Changing an antibody's interface with a DUF2274 protein

The surface this antibody covers is mostly helical, with adjoining loops, and mixes hydrophobic side chains with charged ones. It belongs to a DUF2274 domain-containing protein from an unclassified Mesorhizobium.

Target: MLFPGQVVMSDELEMLTRVCRTACNERDIPLDSPQAQTLASHVLKLFLNGLMGEEELLSAERNRMKRQAHIAA

Starting antibody Fv: VH: QVHLQQSGAELLRPGTSVKMSCKASGYSFIEYTIGWTKQRPGHGLEWIGDIIPLFDYTNYNEKFKGKATLTADKSSSTAYMQFSSLTSEDSAIYYCARSIETDDGDSVMGYWGQGTSVTVSS VL: DIILTQDELSNPVTSGESVSISCRSSKSLVKSNGNTALNWFLQRPGQSPQLLIYLVSNRYSGVSDRFSGSGSGTDFTLEISRVKAEDVGVYYCQQDFELPLTFGGGTKLEIK

A model of the two together, with the target as the first chain:
């Protein structure tokens, strides 16, 4: 849920980028791929919905990707 | 080497629009913020807004909302800024700039394009 | 919006002297992470701005150690020792504490 007037500062965007880069690198996903675009959209949504910590965001993405790997298997 | 190449000078009539470009090379385009700054003689530097292509996320200075539109084309590694309803007050040099990486994760504009001169004739 | 105020230098500077450029913020620039979001740029005649100092006191890569930054929450100083001809231009402070990002009005450095 977005609050009125909510903005993401450039340092927060840099942190979100680190989360995306780390999560993608762990799974050998190129950042310019469709899979990375889906991951980036999800990371931003989590942040806008209140999950603001770098470690928490990364943990959430690691868990999501782990669940999806089980489903694809 | 990080390089930002901006489009050429524009001479435009009031009430028209302009779309200027900032072509990036030497780095991973989608991972870094591109900011846009206006410089008029005697008015210093004015931040317009920024965009990070990875998230397709933009921030605007409220003064420029409805006036400026920031976009990015990932396939050509090019950021764009479009101005609408031009007036003589839009005559300026416009710069694009890319953020640097810091150890603390703070964002600072360290790589600057050469600027695009826009002149709106009265 | 955060207003950054820079004073004018009263006279051109003699080559080899030291000069101090001030920047005052209408609001504290200390972020919750402890960093102070104040940066310095130089714009030489006919050139784009270039980053000199970030987060008050960190010299950007390739910037001479003749440049040093200092300050606290609202009052900041850029020091230039042994001023050279290549230092001529306009010095801007800039805050990255909150949107909109804002610049000071600039301080012109001239050498006689």
């Amino acid at each position: 849920m977005l609050f009125p007037g909510q903005v993401v500062m450039s340092d927060e965007l840099e942190m979100l980028t680190r989360v995306c880069r780390t999560a993608c690198n762990e799974r050998d996903i190129p950042l310019d791929s469709p899979q990375a675009q889906t991951l980036a959209s999800h990371v931003l949504k989590l942040f806008l919905n209140g999950l603001m910590g770098e470690e928490e965001l990364l943990s959430a993405e690691r868990n999501r990707m782990k669940r999806q790997a089980h489903i694809a298997a | 080497q990080v390089h930002l190449q901006q489009s050429g000078a524009e001479l435009l009539r009031p009430g028209t629009s302009v779309k200027m470009s900032c072509k990036a090379s030497g780095y991973s385009f989608i991972e870094y913020t591109i900011g846009w700054t206006k410089q008029r003689p005697g008015h210093g530097l004015e931040w317009i807004g920024d965009i990070i292509p990875l998230f397709d996320y933009t921030n605007y200075n409220e003064k420029f909302k409805g006036k400026a539109t920031l976009t990015a084309d990932k396939s050509s590694s090019t950021a764009y800024m479009q101005f609408s309803s031009l007036t003589s007050e839009d005559s300026a040099i416009y710069y694009c700039a890319r953020s640097i990486e810091t150890d603390d994760g703070d964002s600072v504009m360290g790589y600057w394009g050469q600027g695009t001169s826009v002149t709106v004739s009265s | 919006d955060i207003i950054l105020t820079q004073d004018e230098l009263s006279n051109p500077v003699t080559s080899g002297e030291s000069v101090s450029i001030s920047c005052r913020s209408s609001k504290s620039l200390v972020k919750s992470n402890g960093n102070t979001a104040l940066n310095w740029f130089l714009q030489r005649p006919g050139q784009s701005p270039q980053l000199l100092i970030y987060l008050v006191s960190n010299r950007y890569s390739g910037v001479s150690d003749r440049f040093s930054g200092s300050g606290s929450g609202t009052d900041f100083t850029l020091e230039i020792s042994r001023v050279k001809a290549e230092d001529v231009g306009v010095y801007y402070c800039q805050q990255d504490f909150e949107l909109p990002l804002t610049f000071g009005g600039g301080t012109k450095l001239e050498i006689k």

HC and LC mark the binder's heavy and light chains, each numbered sequentially. All structures and effects here come from computation, not experiment. Each mutant is made from, and compared with, the best design so far, called the template.

1. Q: In CDR-H2, HC Tyr57 and Asn59 hydrogen-bond to the backbone of target Val8, and the tyrosine rests against target Val8 and Leu13. Is HC Y57I+N59W likely to hurt the interaction?
A: Yes, it is predicted to. No reliable bound arrangement emerges. Losing the backbone hydrogen bonds may be why, though the two changes cannot be separated.

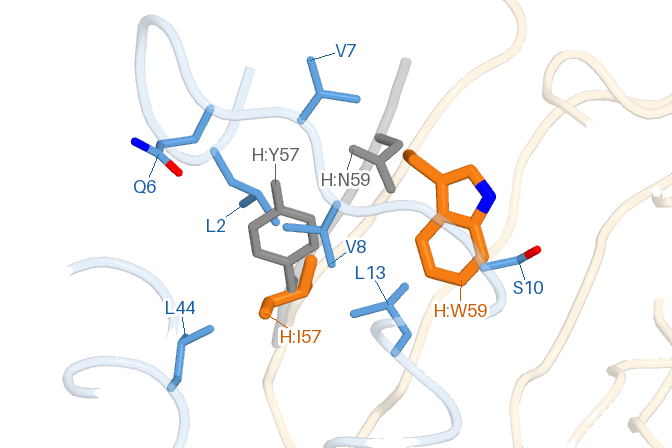
HC Y57I+N59W near target Val8 and Leu13, with old side chains gray, new ones orange and target residues blue. In every panel, a dashed line is a polar contact in that particular model; a bond that most other predictions lack is treated as absent in the text.

2. Q: LC Leu99, in CDR-L3, lies against target Val7 and Met9. Does LC L99F compromise recognition?
A: Yes, predicted recognition suffers. The mutant's placement is uncertain, but a rigid ring may fit this loop less well than leucine does.

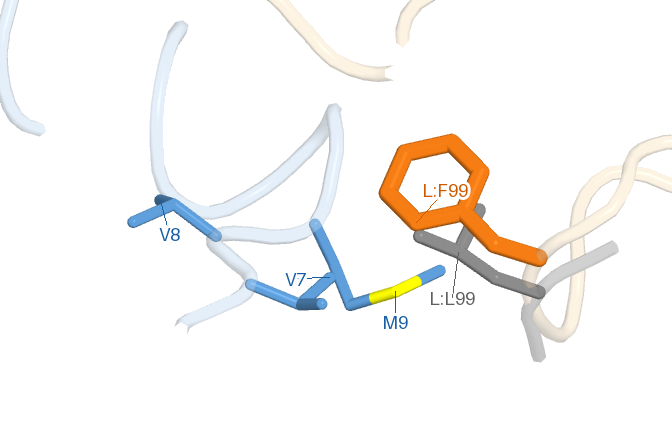
LC L99F beside target Val7, Val8 and Met9.

3. Q: HC Glu31, in CDR-H1, forms a salt bridge with target Arg21 and contacts target Thr17 and Leu31. What is HC E31T likely to do to binding?
A: Diminish it, by prediction. The new contacts are unresolved, but short, neutral threonine cannot keep the salt bridge, a likely cost.

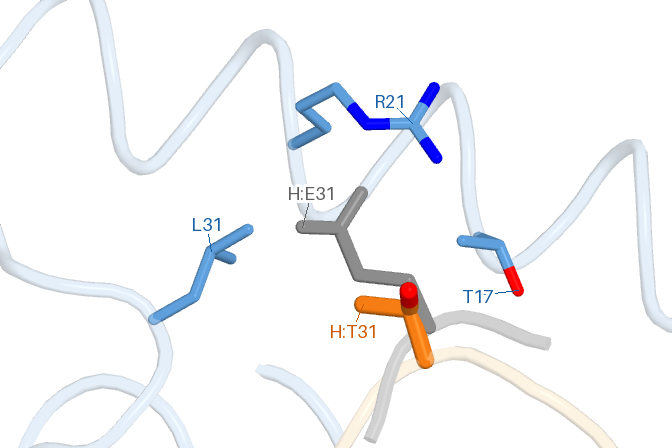
HC E31T with target Thr17, Arg21 and Leu31.

4. Q: HC Gly105, in CDR-H3, grazes target Asp11, Glu14 and Arg18. How would you describe the impact of HC G105L?
A: Negative for predicted binding, with no dependable model of the complex. Leucine's hydrocarbon probably suits these charged neighbours poorly.

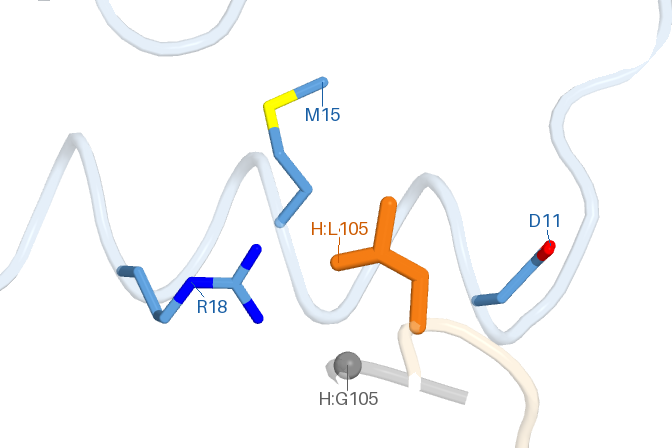
HC G105L with target Asp11, Met15 and Arg18.

5. Q: In CDR-H2, HC Phe55 nestles among target Leu16, Thr17, Cys20, Ala40 and Leu44, while HC Thr58 has no lasting contact. How would HC F55I+T58I change engagement?
A: It greatly weakens predicted engagement, and no clear binding mode remains. Taking the ring out of that largely hydrophobic patch is a plausible cause, though this mutant does not isolate it.

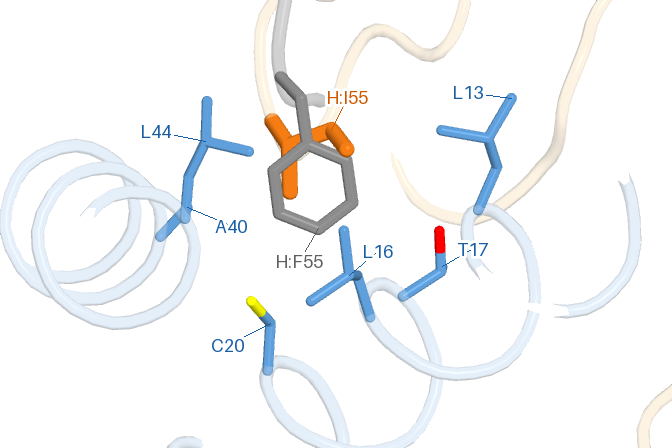
HC F55I among target Leu16, Cys20, Ala40 and Leu44.

6. Q: Is HC F55W, which puts a larger aromatic group where phenylalanine meets that same patch, likely to hurt the interaction?
A: Yes, the computed interaction is poorer. Tryptophan's position cannot be trusted, but it may be too bulky for the space.

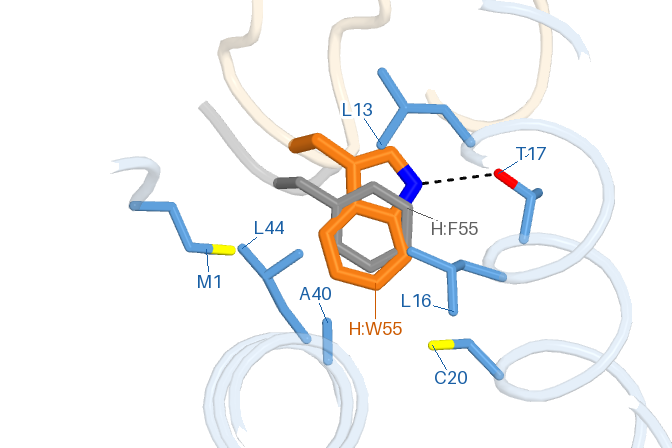
HC F55W among target Leu16, Cys20, Ala40 and Leu44.

7. Q: HC Ile52, in CDR-H2, presses against target Leu13. Does HC I52L compromise recognition?
A: No, predicted recognition improves, and this mutant becomes the template. Leucine meets the same target residue, so the contacts alone offer no explanation. Its different branching may fit more comfortably.

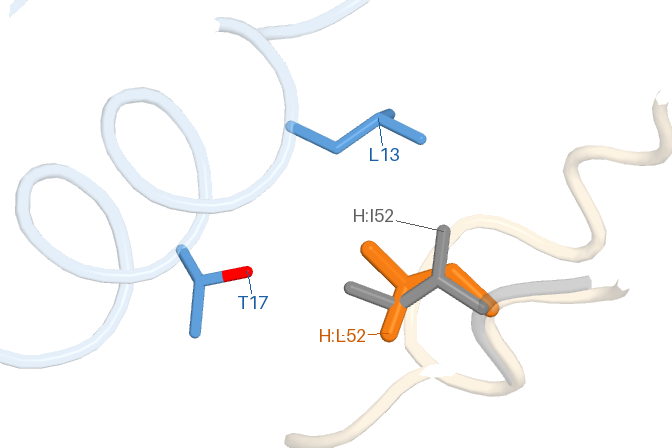
HC I52L beside target Leu13 and Thr17.

8. Q: HC Phe55 occupies the hydrophobic patch, HC Tyr57 holds target Val8 and Leu13, and HC Ser107 in CDR-H3 touches target Ser10. What is HC F55L+Y57I+S107N likely to do to binding?
A: It is expected to diminish it. The complex is poorly defined. Two aliphatic residues may cover less surface than the rings did, but no single change can be blamed.

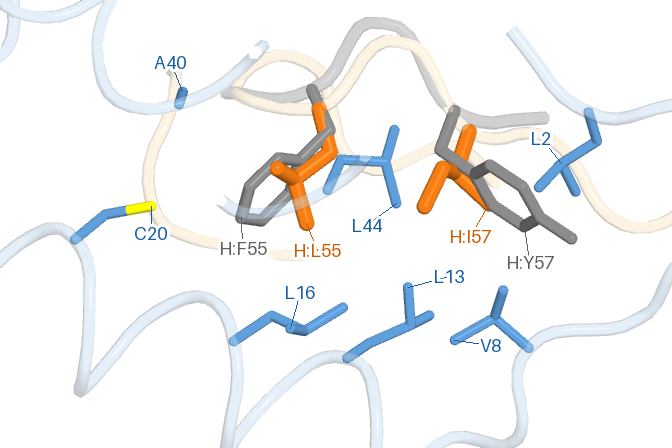
HC F55L+Y57I near target Val8, Leu13, Leu16 and Leu44.

9. Q: Alongside those contacts of HC Phe55 and Tyr57, HC Asn59 only brushes target Val7 and Val8 in this template. What impact would HC F55W+Y57R+N59H have?
A: A strongly negative one, by prediction, with no settled docking. The tryptophan was already unfavorable alone, and arginine may add the cost of a charge beside hydrophobic residues.

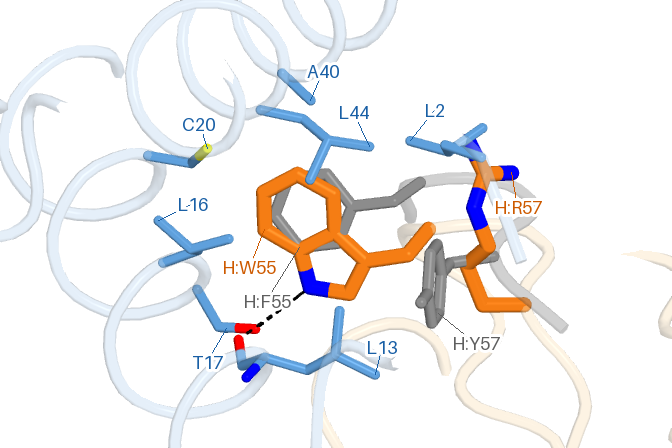
HC F55W+Y57R near target Leu13, Leu16 and Leu44.

10. Q: HC Asp106, in CDR-H3, sits close to target Asp11. How would HC D106Q change engagement?
A: It strengthens modelled engagement and joins the template. Glutamine touches target Asp11 only lightly, while HC Glu101 gains a salt bridge with target Arg21. Relief of repulsion between the two aspartates probably contributes.

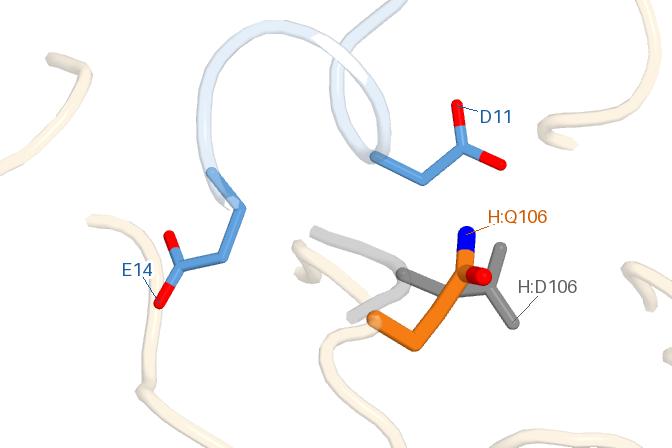
HC D106Q beside target Asp11 and Glu14.

11. Q: LC Asp96, in CDR-L3, just reaches target Met9. Is LC D96N likely to hurt the interaction?
A: No, the predicted interaction stays about the same, and the change is not kept. Asparagine skims target Met9 and Ser10, suggesting that the charge here matters little.

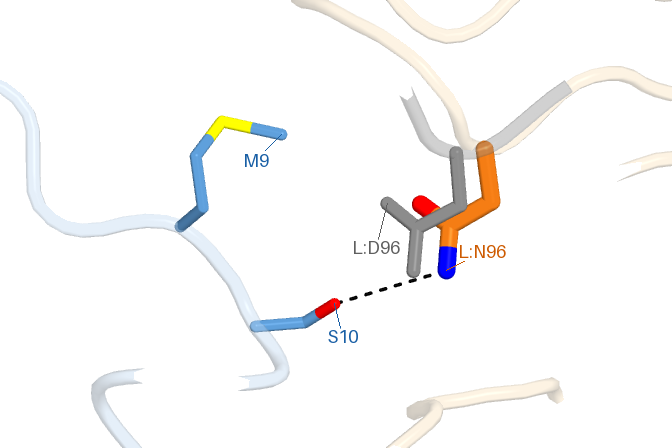
LC D96N beside target Met9 and Ser10.

12. Q: HC Ile30, in CDR-H1, leans on target Leu31 and Asp32. Does HC I30D compromise recognition?
A: Yes, severely, according to the prediction. Aspartate hardly reaches either residue, although HC Glu31 gains contact with target Thr17. The change probably sacrifices hydrophobic packing while bringing a negative charge toward target Asp32.

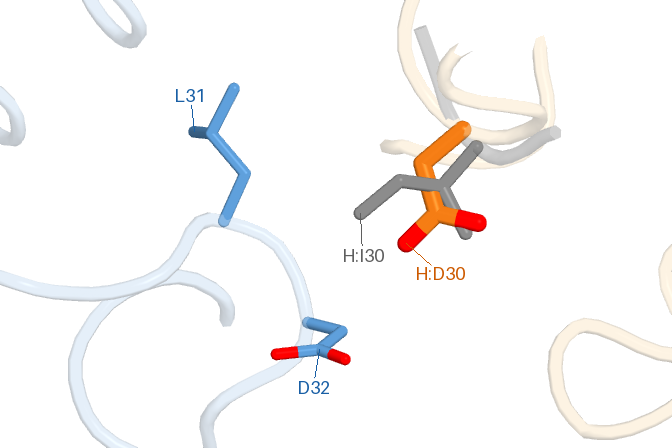
HC I30D beside target Leu31 and Asp32.

13. Q: HC Leu52 contacts target Leu13, HC Leu54 contacts target Thr17, Cys20 and Ala40, and LC Leu99 contacts target Val7 and Met9. What is HC L52P + HC L54D + LC L99F likely to do to binding?
A: Predicted binding falls sharply, and the new contacts cannot be established. Proline may distort CDR-H2, aspartate may bury a charge, and the LC change was already unfavorable alone.

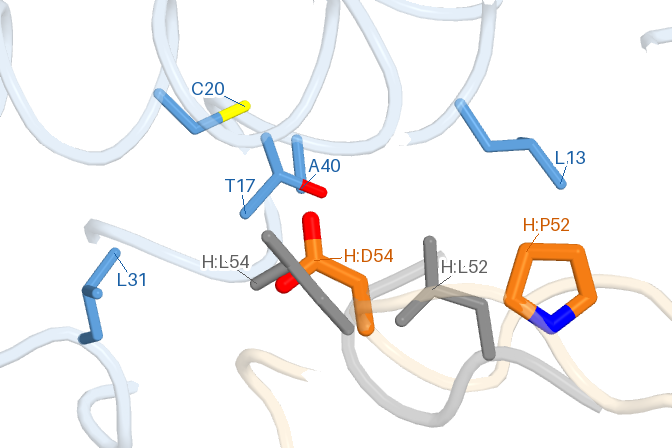
HC L52P+L54D, laid onto the earlier design's pose, near target Leu13, Thr17, Cys20 and Ala40.

14. Q: LC Asp96 and Phe97 graze target Met9, while LC Leu99 rests on target Val7 and Met9. How would you describe the impact of LC D96E+F97L+L99R?
A: Negative, as computed. LC Glu96 and Leu97 make no stable contact, and LC Arg99 only brushes target Val7 and Val8. Also lost are HC Asn59's hydrogen bond to target Val8, HC Ser107's contact with target Ser10, and LC Lys31's salt bridge with target Asp11. This whole side of the interface seems to loosen.

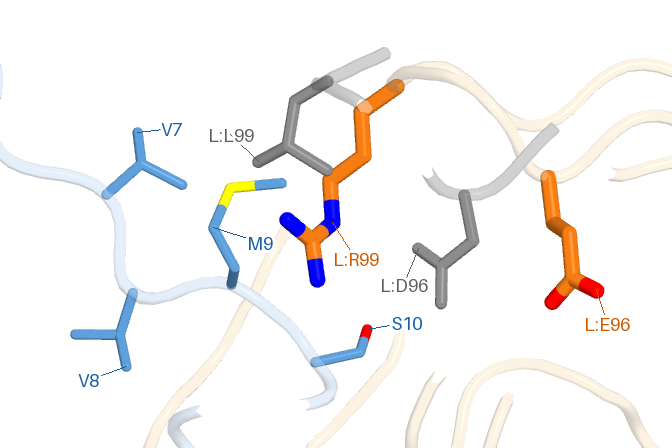
LC D96E+L99R near target Val7, Val8, Met9 and Ser10.

15. Q: HC Gly105 lightly touches target Asp11, Glu14 and Arg18. How would HC G105R change engagement?
A: It leaves predicted engagement about unchanged, so the template stands. Arginine forms a salt bridge with target Glu54 but lies against the likewise positive target Arg18, and HC Glu31 gains contact with target Thr17. Attraction and repulsion may cancel.

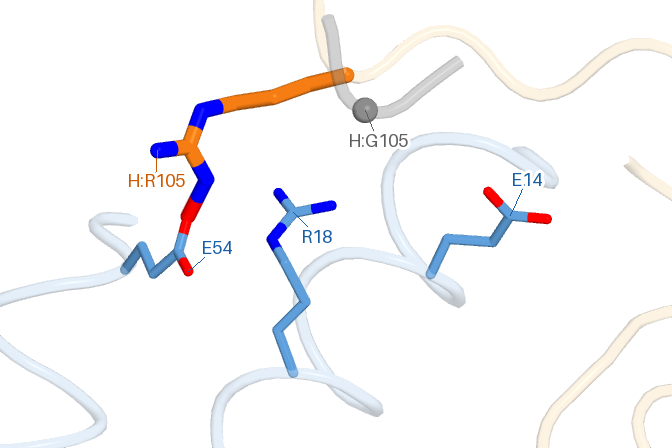
HC G105R with target Glu14, Arg18 and Glu54.

16. Q: HC Phe55 still sits among target Leu16, Thr17, Cys20, Ala40 and Leu44. Is HC F55H likely to hurt the interaction?
A: Yes, the predicted loss is large, and no trustworthy arrangement is found. Histidine is aromatic but smaller and more polar, so a ring alone is apparently not enough.

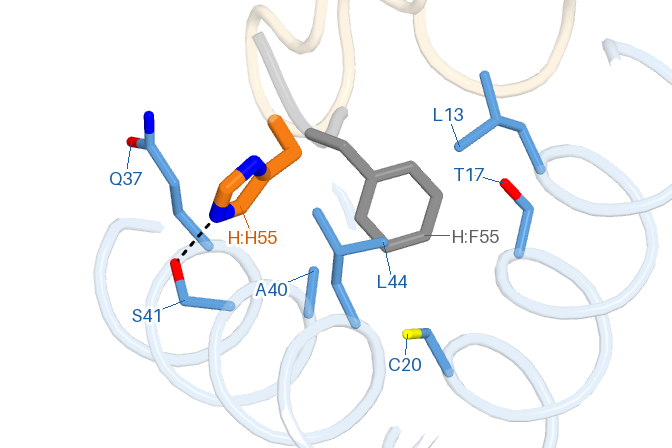
HC F55H among target Thr17, Cys20, Ala40 and Leu44.

17. Q: HC Ile30 contacts target Leu31 and Asp32, whereas HC Thr33 in CDR-H1 and HC Asp104 in CDR-H3 have no consistent partner. Does HC I30V+T33L+D104G compromise recognition?
A: No, modelled recognition improves, and all three changes enter the template. Valine keeps the contact with target Leu31, leucine reaches target Ser10, and glycine grazes target Glu14. Added packing and one less acid near an acidic surface could both help, but neither is tested alone.

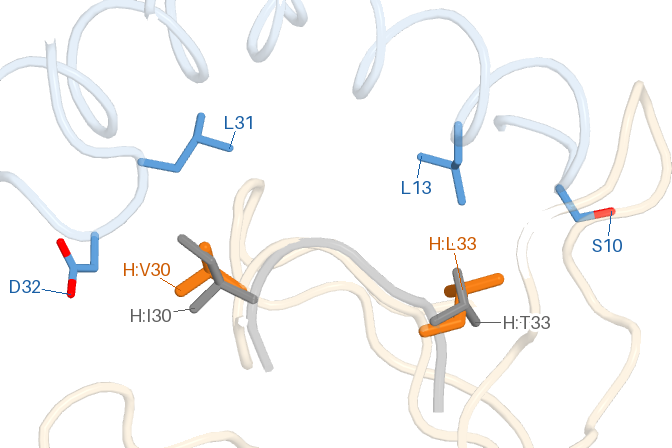
HC I30V+T33L with target Ser10, Leu13, Leu31 and Asp32.

18. Q: Neither HC Thr58 in CDR-H2 nor HC Val108 in CDR-H3 steadily touches the target. What is HC T58I+V108A likely to do to binding?
A: Enhance it, by prediction, and both changes are kept. Neither new residue makes a lasting contact, though LC Asn33 gains a hydrogen bond to target Asp11, so the effect may be indirect. The result also suggests that the loss with HC F55I+T58I came mainly from replacing phenylalanine.

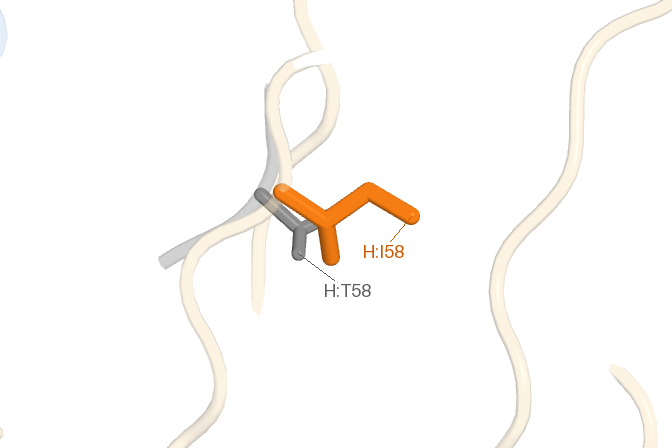
HC T58I, with no target residue close enough to be drawn.

The best design overall carries HC I30V+T33L+I52L+T58I+D104G+D106Q+V108A and an unchanged LC. Its interface is confidently modelled, and its predicted binding is far better than the starting antibody's.

Final design: VH: QVHLQQSGAELLRPGTSVKMSCKASGYSFVEYLIGWTKQRPGHGLEWIGDILPLFDYINYNEKFKGKATLTADKSSSTAYMQFSSLTSEDSAIYYCARSIETDGGQSAMGYWGQGTSVTVSS VL: DIILTQDELSNPVTSGESVSISCRSSKSLVKSNGNTALNWFLQRPGQSPQLLIYLVSNRYSGVSDRFSGSGSGTDFTLEISRVKAEDVGVYYCQQDFELPLTFGGGTKLEIK

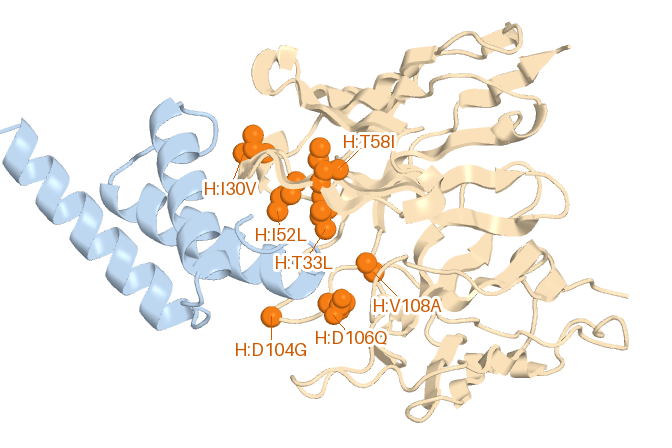
The whole final complex, with the target pale blue, the binder pale orange and side chains that differ from the start as orange spheres.

What, then, does this target want from a binder? The predictions favor a hydrophobic CDR-H2 against its helices, with HC Leu52 on target Leu13 and HC Leu54 and Phe55 around target Thr17, Cys20 and Ala40. At the target's loops, they favor HC Tyr57 and Asn59 hydrogen-bonding to the backbone of target Val8, LC Leu99 on target Val7 and Met9, and an aliphatic residue at HC position 30 on target Leu31.

Around this packing, the favored design offers complementary polar groups. HC Glu31 and Glu101 pair with target Arg21, LC Lys31 and Asn33 meet target Asp11, and HC Thr102 and Ser107 hydrogen-bond to target Glu14. Neutral glutamine is preferred to aspartate at HC position 106.

The predictions argue against replacing HC Phe55, even with another aromatic residue, and against enlarging LC Leu99. They also disfavor trading the acid at HC position 31 for threonine, adding an acid at HC position 30, or placing leucine among the charges around HC Gly105.